# Nanobody mutations at the interface with an antibiotic biosynthesis monooxygenase

The target was an antibiotic biosynthesis monooxygenase from Actinomycetes: MFIVANELVVDEMNQAQFESAFAQSMRATLPGVPGLLRASLLAPRETGHGYVSTLEFESEDAYRAYLESSAFRAAHPWPGRVPLVSSSLSTYSVHTDLTGGDLAAPGE

The starting binder was a nanobody, numbered here sequentially along its chain: QVQLQESGGGLVQPGGSLRLSCAASGDVFRIAYLGWYRQSPGKQRELVATITARGNTDHVYSVKGRFTISRENAKNAWYLQMNSLKPEDTGVYYCHAAWSFWGGSWGQGTQVTVSS

Here is the predicted structure of the unmutated complex.
């Protein structure tokens, strides 16, 4: 599993419009993307921190194919975007992954 | 961050040629996609041509055969060769680089004017 994290710093005055436009772009362009398992926009809980957009792909190859796709092109640009203060991309391979049943108490 | 600067616009007669350049600086190795867009007076900004990191290109029908997008990796530069220019090609041309979902940057634009 391959994770793409994009930190997006947004001025407080623009945050409501950013959240709305970002969520609309997610709903319009991400469904049906091959190998995309989950997409999230994480809102900061602390003043001065950025949003984090995460895309979880089956593989790095699925992510690279997404970057070549019409779905990716359709999101860039997206109508109603506000200026960002900054953005920063990080990518990860999942090293250790514990989920549902793995987190259940033994003997459940 | 990636900064983009377009150049090469100008005034030309119908049938003429121009070559637009988009120079990138900053985190240029992250650019996955570059597109040329144009905005004519009174119209929305529209896609003209794209090139992906793998070198795959696409051009909109109205410019196919006349315009060619290309890349020179050694200079971190992209080009739009525009031949057989028509008055309807008049507008501000922008390059747009993208590297992730909502991760991208625009240039400032370069004016192209095609008139007799």
């Amino acid at each position: 599993m391959f994770i793409v994290a994009n930190e997006l710093v947004v001025d407080e005055m623009n945050q409501a419009q950013f959240e709305s436009a970002f969520a609309q772009s997610m709903r319009a362009t991400l469904p049906g993307v091959p190998g995309l398992l989950r997409a999230s926009l994480l809102a900061p809980r602390e003043t001065g921190h950025g949003y984090v957009s995460t895309l979880e792909f089956e593989s790095e190859d699925a992510y690279r194919a997404y970057l070549e796709s019409s779905a990716f092109r359709a999101a860039h640009p997206w109508p109603g975007r506000v200026p960002l203060v900054s953005s920063s991309l990080s990518t990860y391979s999942v090293h250790t992954d514990l989920t549902g049943g793995d987190l259940a108490a033994p003997g459940e | 961050q990636v900064q983009l600067q377009e150049s090469g616009g100008g005034l030309v007669q119908p049938g003429g040629s121009l070559r637009l350049s988009c120079a990138a600086s900053g985190d240029v190795f992250r650019i996955a996609y570059l597109g040329w867009y144009r905005q004519s007076p009174g119209k929305q900004r529209e896609l003209v041509a794209t090139i992906t990191a793998r070198g795959n290109t696409d051009h909109v029908y109205s410019v196919k055969g006349r315009f060619t997008i290309s890349r020179e990796n050694a200079k971190n530069a992209w080009y739009l060769q525009m031949n057989s220019l028509k008055p309807e090609d008049t507008g501000v041309y922008y390059c747009h680089a993208a590297w992730s979902f909502w991760g991208g940057s625009w240039g400032q634009g370069t004016q192209v004017t095609v008139s007799s």

All structures and binding outcomes below are computational predictions, and none comes from an assay.

## The approach to the CDR3 tip

The binder mutant Y33L/S100G was predicted to bind better than the starting sequence. In CDR1, leucine kept the tyrosine's contacts with the target's helical F72 and R73. In CDR3, S100 had hydrogen-bonded to target N6 and H76 and rested against L89. Glycine instead took over a backbone hydrogen bond to target Y63 from binder W99, while binder F101 gained contact with target L55. Glycine's flexibility may have helped the loop settle, but this mutant could not separate the two mutations. Both were carried forward in the new parent sequence.

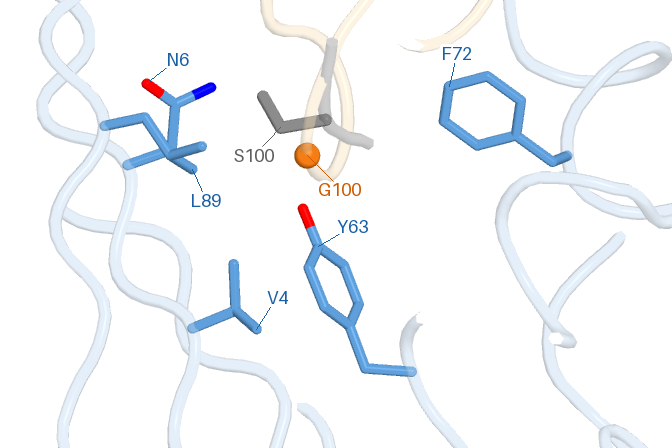
S100G near target N6, Y63 and L89, with the old side chain gray, the new one orange and target residues blue. In every panel, a dashed line is a polar contact in that particular model; the text goes by what most predictions agree on, which may be fewer bonds.

Once W99L was introduced into CDR3, the predicted interaction weakened. The tryptophan had lain against L89 on a target strand, which the smaller leucine hardly reached. New backbone hydrogen bonds from binder G100 and G104 to target H76 and S87 apparently did not make up for that hydrophobic contact. W99 stayed.

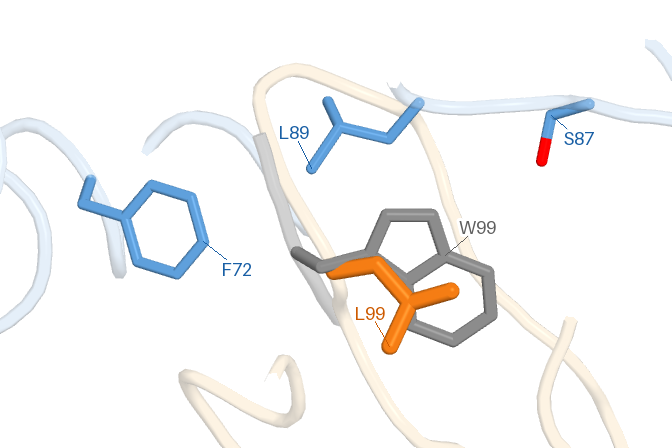
W99L beside target F72, S87 and L89.

A98P, also in CDR3, was likely detrimental to binding relative to the parent sequence. Proline touched target F72 and H76 as alanine had, but other loops lost contacts: binder A32 with F72, L33 with R73, and T52 its hydrogen bond to E68. The rigid ring may have shifted how the nanobody sat, despite new hydrogen bonds to target S87 and S88. Alanine was kept.

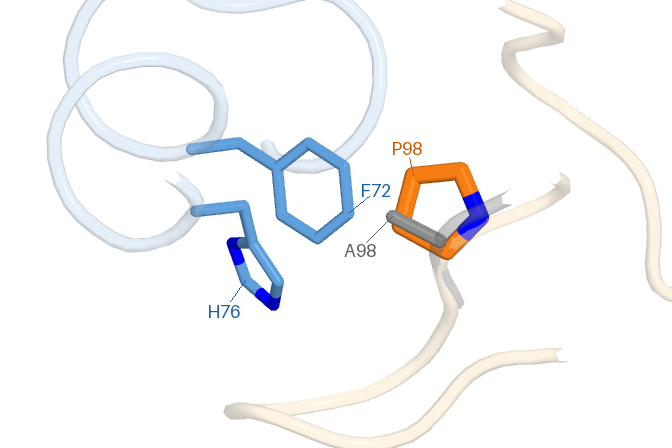
A98P next to target F72 and H76.

The G100V mutant showed poorer predicted binding. Valine gave up glycine's backbone hydrogen bond to target Y63 and leaned on L89, while binder W99 lost its own contact with that leucine. A branched side chain here seemed to compete with its neighbor for the same surface, and the parent sequence was retained.

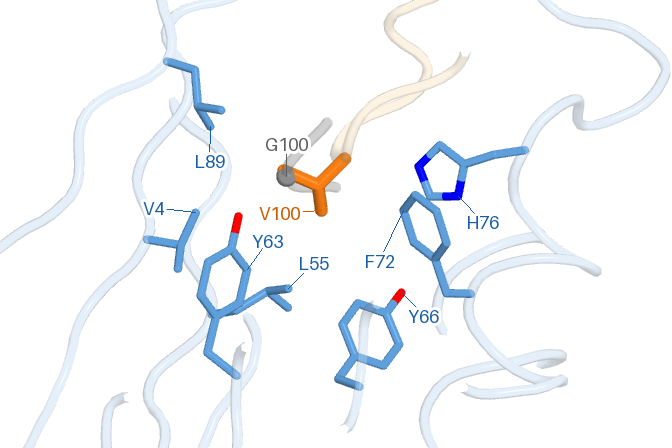
G100V among target Y63, F72, H76 and L89.

## The aromatic tip of CDR3 and the CDR2 edge

The model indicated that T52A/W102F greatly weakened the interface. In CDR2, T52 had touched and hydrogen-bonded to target E68, which alanine scarcely met, and binder R54 lost its backbone bond to E68 too. In CDR3, W102 had spanned the target's helical F18, A21, F22 and S25 and its loop residues W78 and R81. Phenylalanine lost F18, A21, R81 and the hydrogen bond to S25. Either mutation could have caused the decline, and neither was kept.

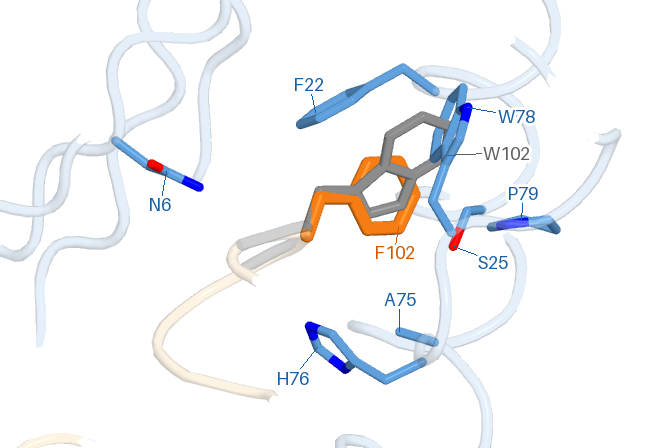
W102F near target F22, S25, H76 and W78.

For W102R, the prediction was sharply reduced binding. Arginine still lay along target F22, S25 and W78, reached P79 and hydrogen-bonded to the backbone of A21, but it lost F18, R81 and the bond to S25. A flexible, charged chain was probably a poor substitute for a broad indole among these aromatic residues. W102 remained.

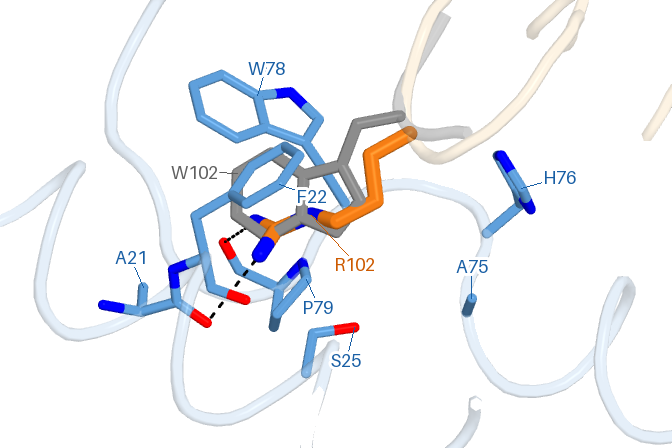
W102R with target A21, F22, S25, W78 and P79.

N56Y in CDR2 was likely on par with the parent sequence. Asparagine had hydrogen-bonded to target E68, whereas tyrosine only grazed it. That bond therefore appeared dispensable, perhaps because binder T52 and R54 also held E68. With no predicted gain, the mutation was not adopted.

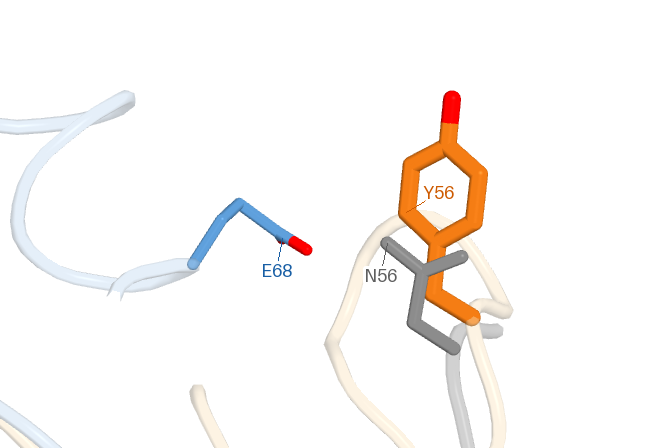
N56Y beside target E68.

With W102Y in place, the modelled interaction weakened. Tyrosine preserved hydrogen bonds to target S25 and H76 and contacts with F22 and W78, and it also touched A75. It lost F18, A21 and R81, however, and binder F101 slipped off S25 and A75. Every replacement at 102 had lost F18 and R81, suggesting that the reach of tryptophan's fused rings mattered. The parent sequence stood.

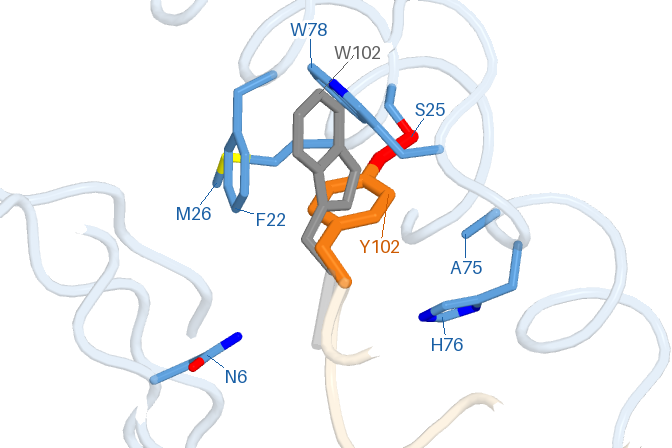
W102Y among target F22, S25, A75 and W78.

F101D was expected to be detrimental to binding. This CDR3 phenylalanine had occupied a largely hydrophobic pocket formed by target F22, S25, M26, L30, L55 and A75. Aspartate kept the backbone hydrogen bond to N6 and added a bond to target S53, but of the pocket contacts it retained only F22. Burying a charge while leaving space unfilled was the likely cost, and the mutation was dropped.

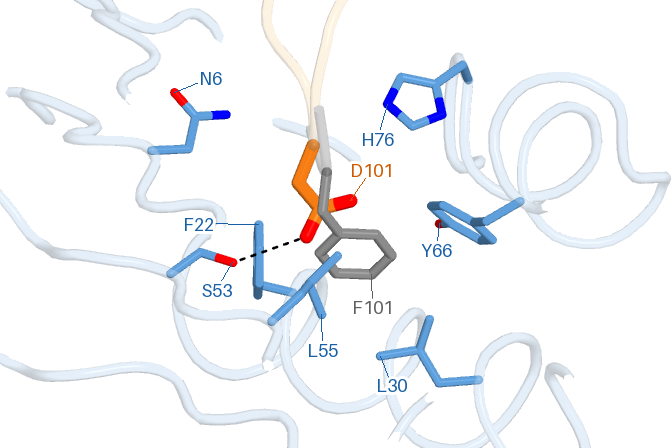
F101D near target N6, F22, L30, S53 and L55.

The CDR2 mutant R54E showed essentially unchanged predicted binding. Glutamate kept arginine's contact and backbone hydrogen bond with target E68, although it placed two negative charges close together. Tolerance of a charge reversal suggested that this position contributed more through its backbone than its charge. The parent sequence kept arginine.

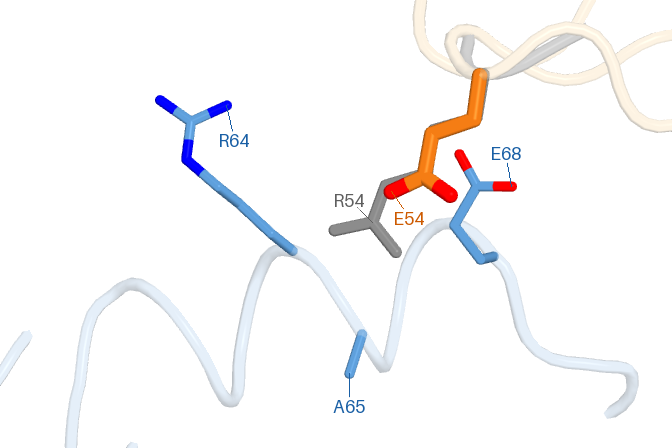
R54E alongside target R64, A65 and E68.

## The CDR3 turn and its pocket

According to the model, G103S strengthened the interface. Glycine had only brushed target N6, H76 and S87, whereas serine made a backbone hydrogen bond to R81. Binder G100 also gained a backbone bond to H76, though W102 lost contact with W78. Since both new bonds involved the main chain, serine may have acted by favoring a suitable shape for the turn. This mutant became the parent sequence.

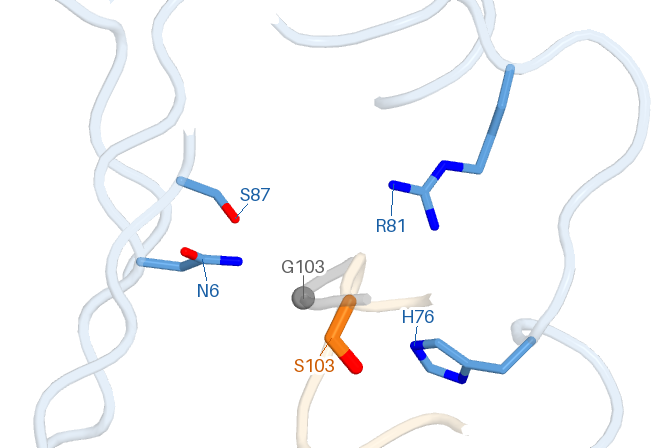
G103S with target N6, H76, R81 and S87.

The reversion G100S was predicted to reduce binding. Serine kept glycine's backbone hydrogen bond to target H76, added a bond to Y63 and touched L89, and binder W102 regained W78. These extra contacts did not explain the result. Together with the valine mutant, it suggested that the loop preferred glycine's backbone freedom or lack of bulk, so G100 stayed.

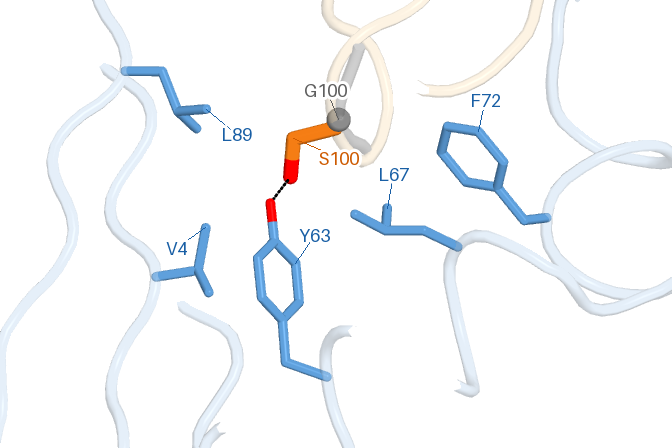
G100S near target Y63, F72 and L89.

F101Y was likely a better binder than the parent sequence. Tyrosine kept the backbone bond to target N6 and the contacts with F22, M26, L30, L55 and A75. It added contact with H76 and hydrogen bonds to S25 and the backbone of M26. Binder W102 gave up its own bond to S25 but gained target L8 and W78. The pocket seemed to suit a ring that filled it and also offered a hydroxyl to its polar groups. Y101 joined the parent sequence.

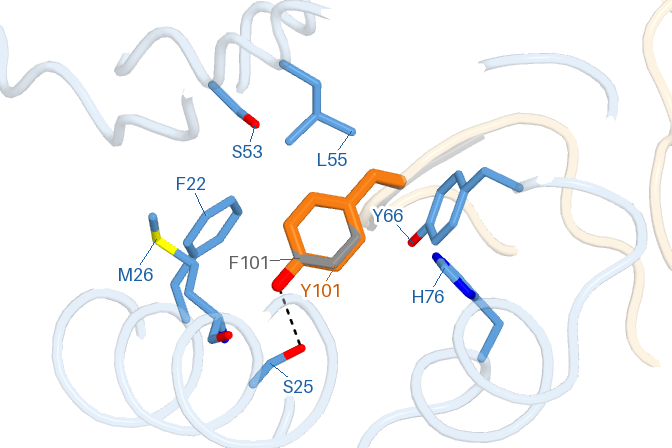
F101Y among target F22, S25, M26, L55 and H76.

After G104R was introduced into CDR3, the computed interaction weakened. Glycine had been in slight contact with target R81, and arginine merely skimmed W78, V82, L84 and S87. Binder W102 lost L8 and its hold on R81, although new hydrogen bonds formed to target N6 and S25. A long, positive side chain near R81 may have unsettled the turn without finding a partner. It was not retained.

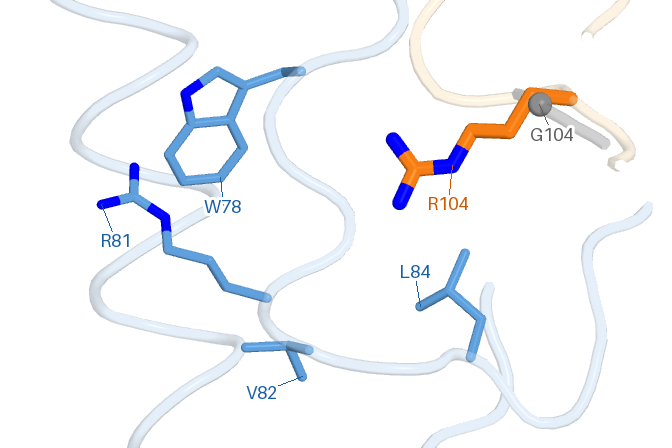
G104R near target W78, R81, V82 and L84.

## Around the target's E68 to R81 stretch

R54W in CDR2 was likely to be strongly detrimental to binding. Tryptophan lay against target L67 and E68 but lacked the backbone hydrogen bond to E68 that both arginine and glutamate had made. Farther off, binder W102 lost L8 and regained its bond to S25. The bulky ring may have pushed CDR2 out of position, though these changes only partly explained so large a drop. R54 stayed.

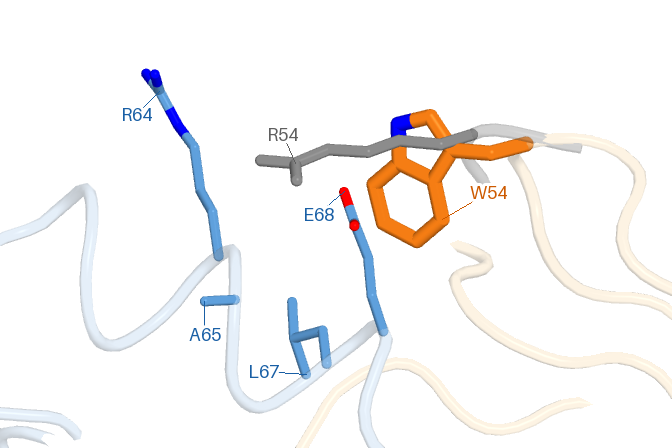
R54W beside target R64, L67 and E68.

The L33Y/T50N mutant showed much poorer predicted binding. The restored CDR1 tyrosine kept target F72 and R73, touched H76 and hydrogen-bonded to its backbone. In CDR2, asparagine largely gave up threonine's contact with R73. Binder A32, H96 and Y101 also lost contact with target F72, P77 and H76, respectively. Crowding by tyrosine and the loss of threonine's fit were both plausible causes, but they could not be told apart. Both mutations were discarded.

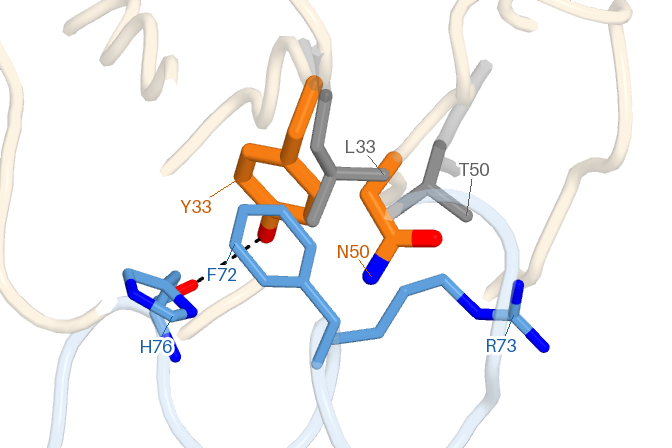
L33Y/T50N with target F72, R73 and H76.

The model suggested that A98I weakened the interface severely. Isoleucine met the same target residues as alanine, F72 and H76, but binder H96 lost P77, Y101 lost H76 and W102 lost L8. As with proline, a larger residue kept the local contacts while others suffered, which pointed to limited room at the base of CDR3. Alanine was again kept.

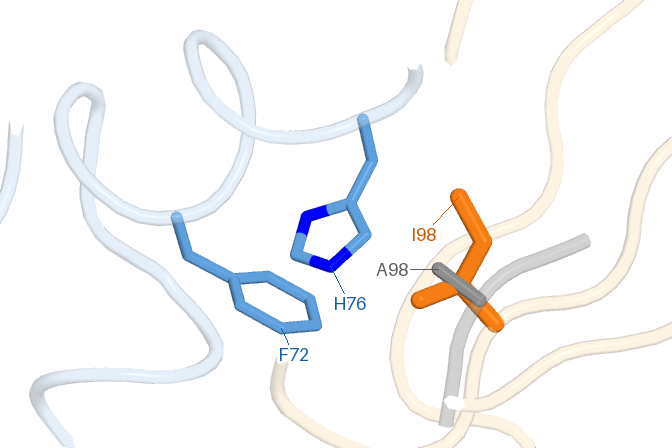
A98I against target F72 and H76.

For G104D, the prediction was little or no effect on binding. Unlike glycine, aspartate formed a salt bridge with target R81 and rested against H76. Hydrogen bonds to N6 and S25 also appeared, but binder W102 lost L8 and its backbone bond to R81, and binder R30 lost its bond to the L89 backbone. A negative charge seemed to suit this spot better than a positive one, yet gains and losses apparently cancelled. The parent sequence was unchanged.

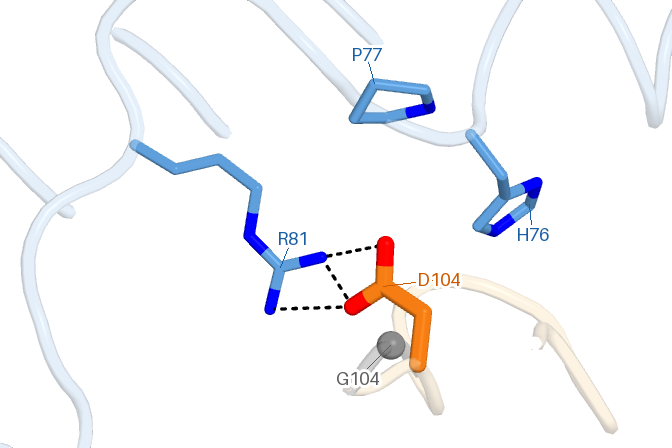
G104D near target H76, P77 and R81.

## The complex and the target's preferences

The best design carried Y33L/S100G/F101Y/G103S. It was predicted to bind far better than the starting nanobody, with a confidently modelled interface.

Its sequence was: QVQLQESGGGLVQPGGSLRLSCAASGDVFRIALLGWYRQSPGKQRELVATITARGNTDHVYSVKGRFTISRENAKNAWYLQMNSLKPEDTGVYYCHAAWGYWSGSWGQGTQVTVSS

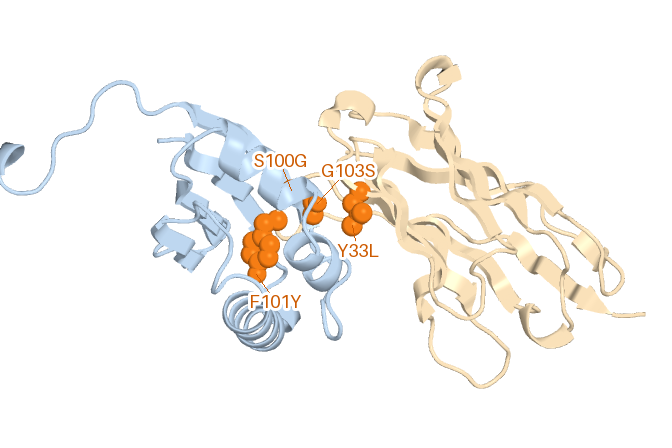
The whole final complex, with the target pale blue, the binder pale orange and the side chains that differ from the start as orange spheres.

The predictions favored an interface built around two large aromatic residues in CDR3. Binder position 101 did best with tyrosine, which filled the pocket of target F22, M26, L30, L55 and A75 and hydrogen-bonded to S25 and M26. Position 102 called for tryptophan, reaching from target F18 to R81. Nearby, tryptophan at 99 covered target L89, while small residues appeared to let the loop fit: alanine at 98, glycine at 100 and serine at 103.

Outside CDR3, the favored design placed L33 and T50 against the target's F72 and R73 patch and T52 against E68, although none of these was tested alone. At 54, the backbone bond to target E68 seemed to matter more than charge, and position 56 tolerated the loss of its hydrogen bond.

The predictions argued against larger residues at binder positions 98 and 100, leucine at 99, a buried negative charge at 101, substitutes for tryptophan at 102, arginine at 104 and a bulky ring at 54. An added hydrogen bond or salt bridge was not enough in itself, so they favored mutations that kept the aromatic pair and the surrounding loops well seated.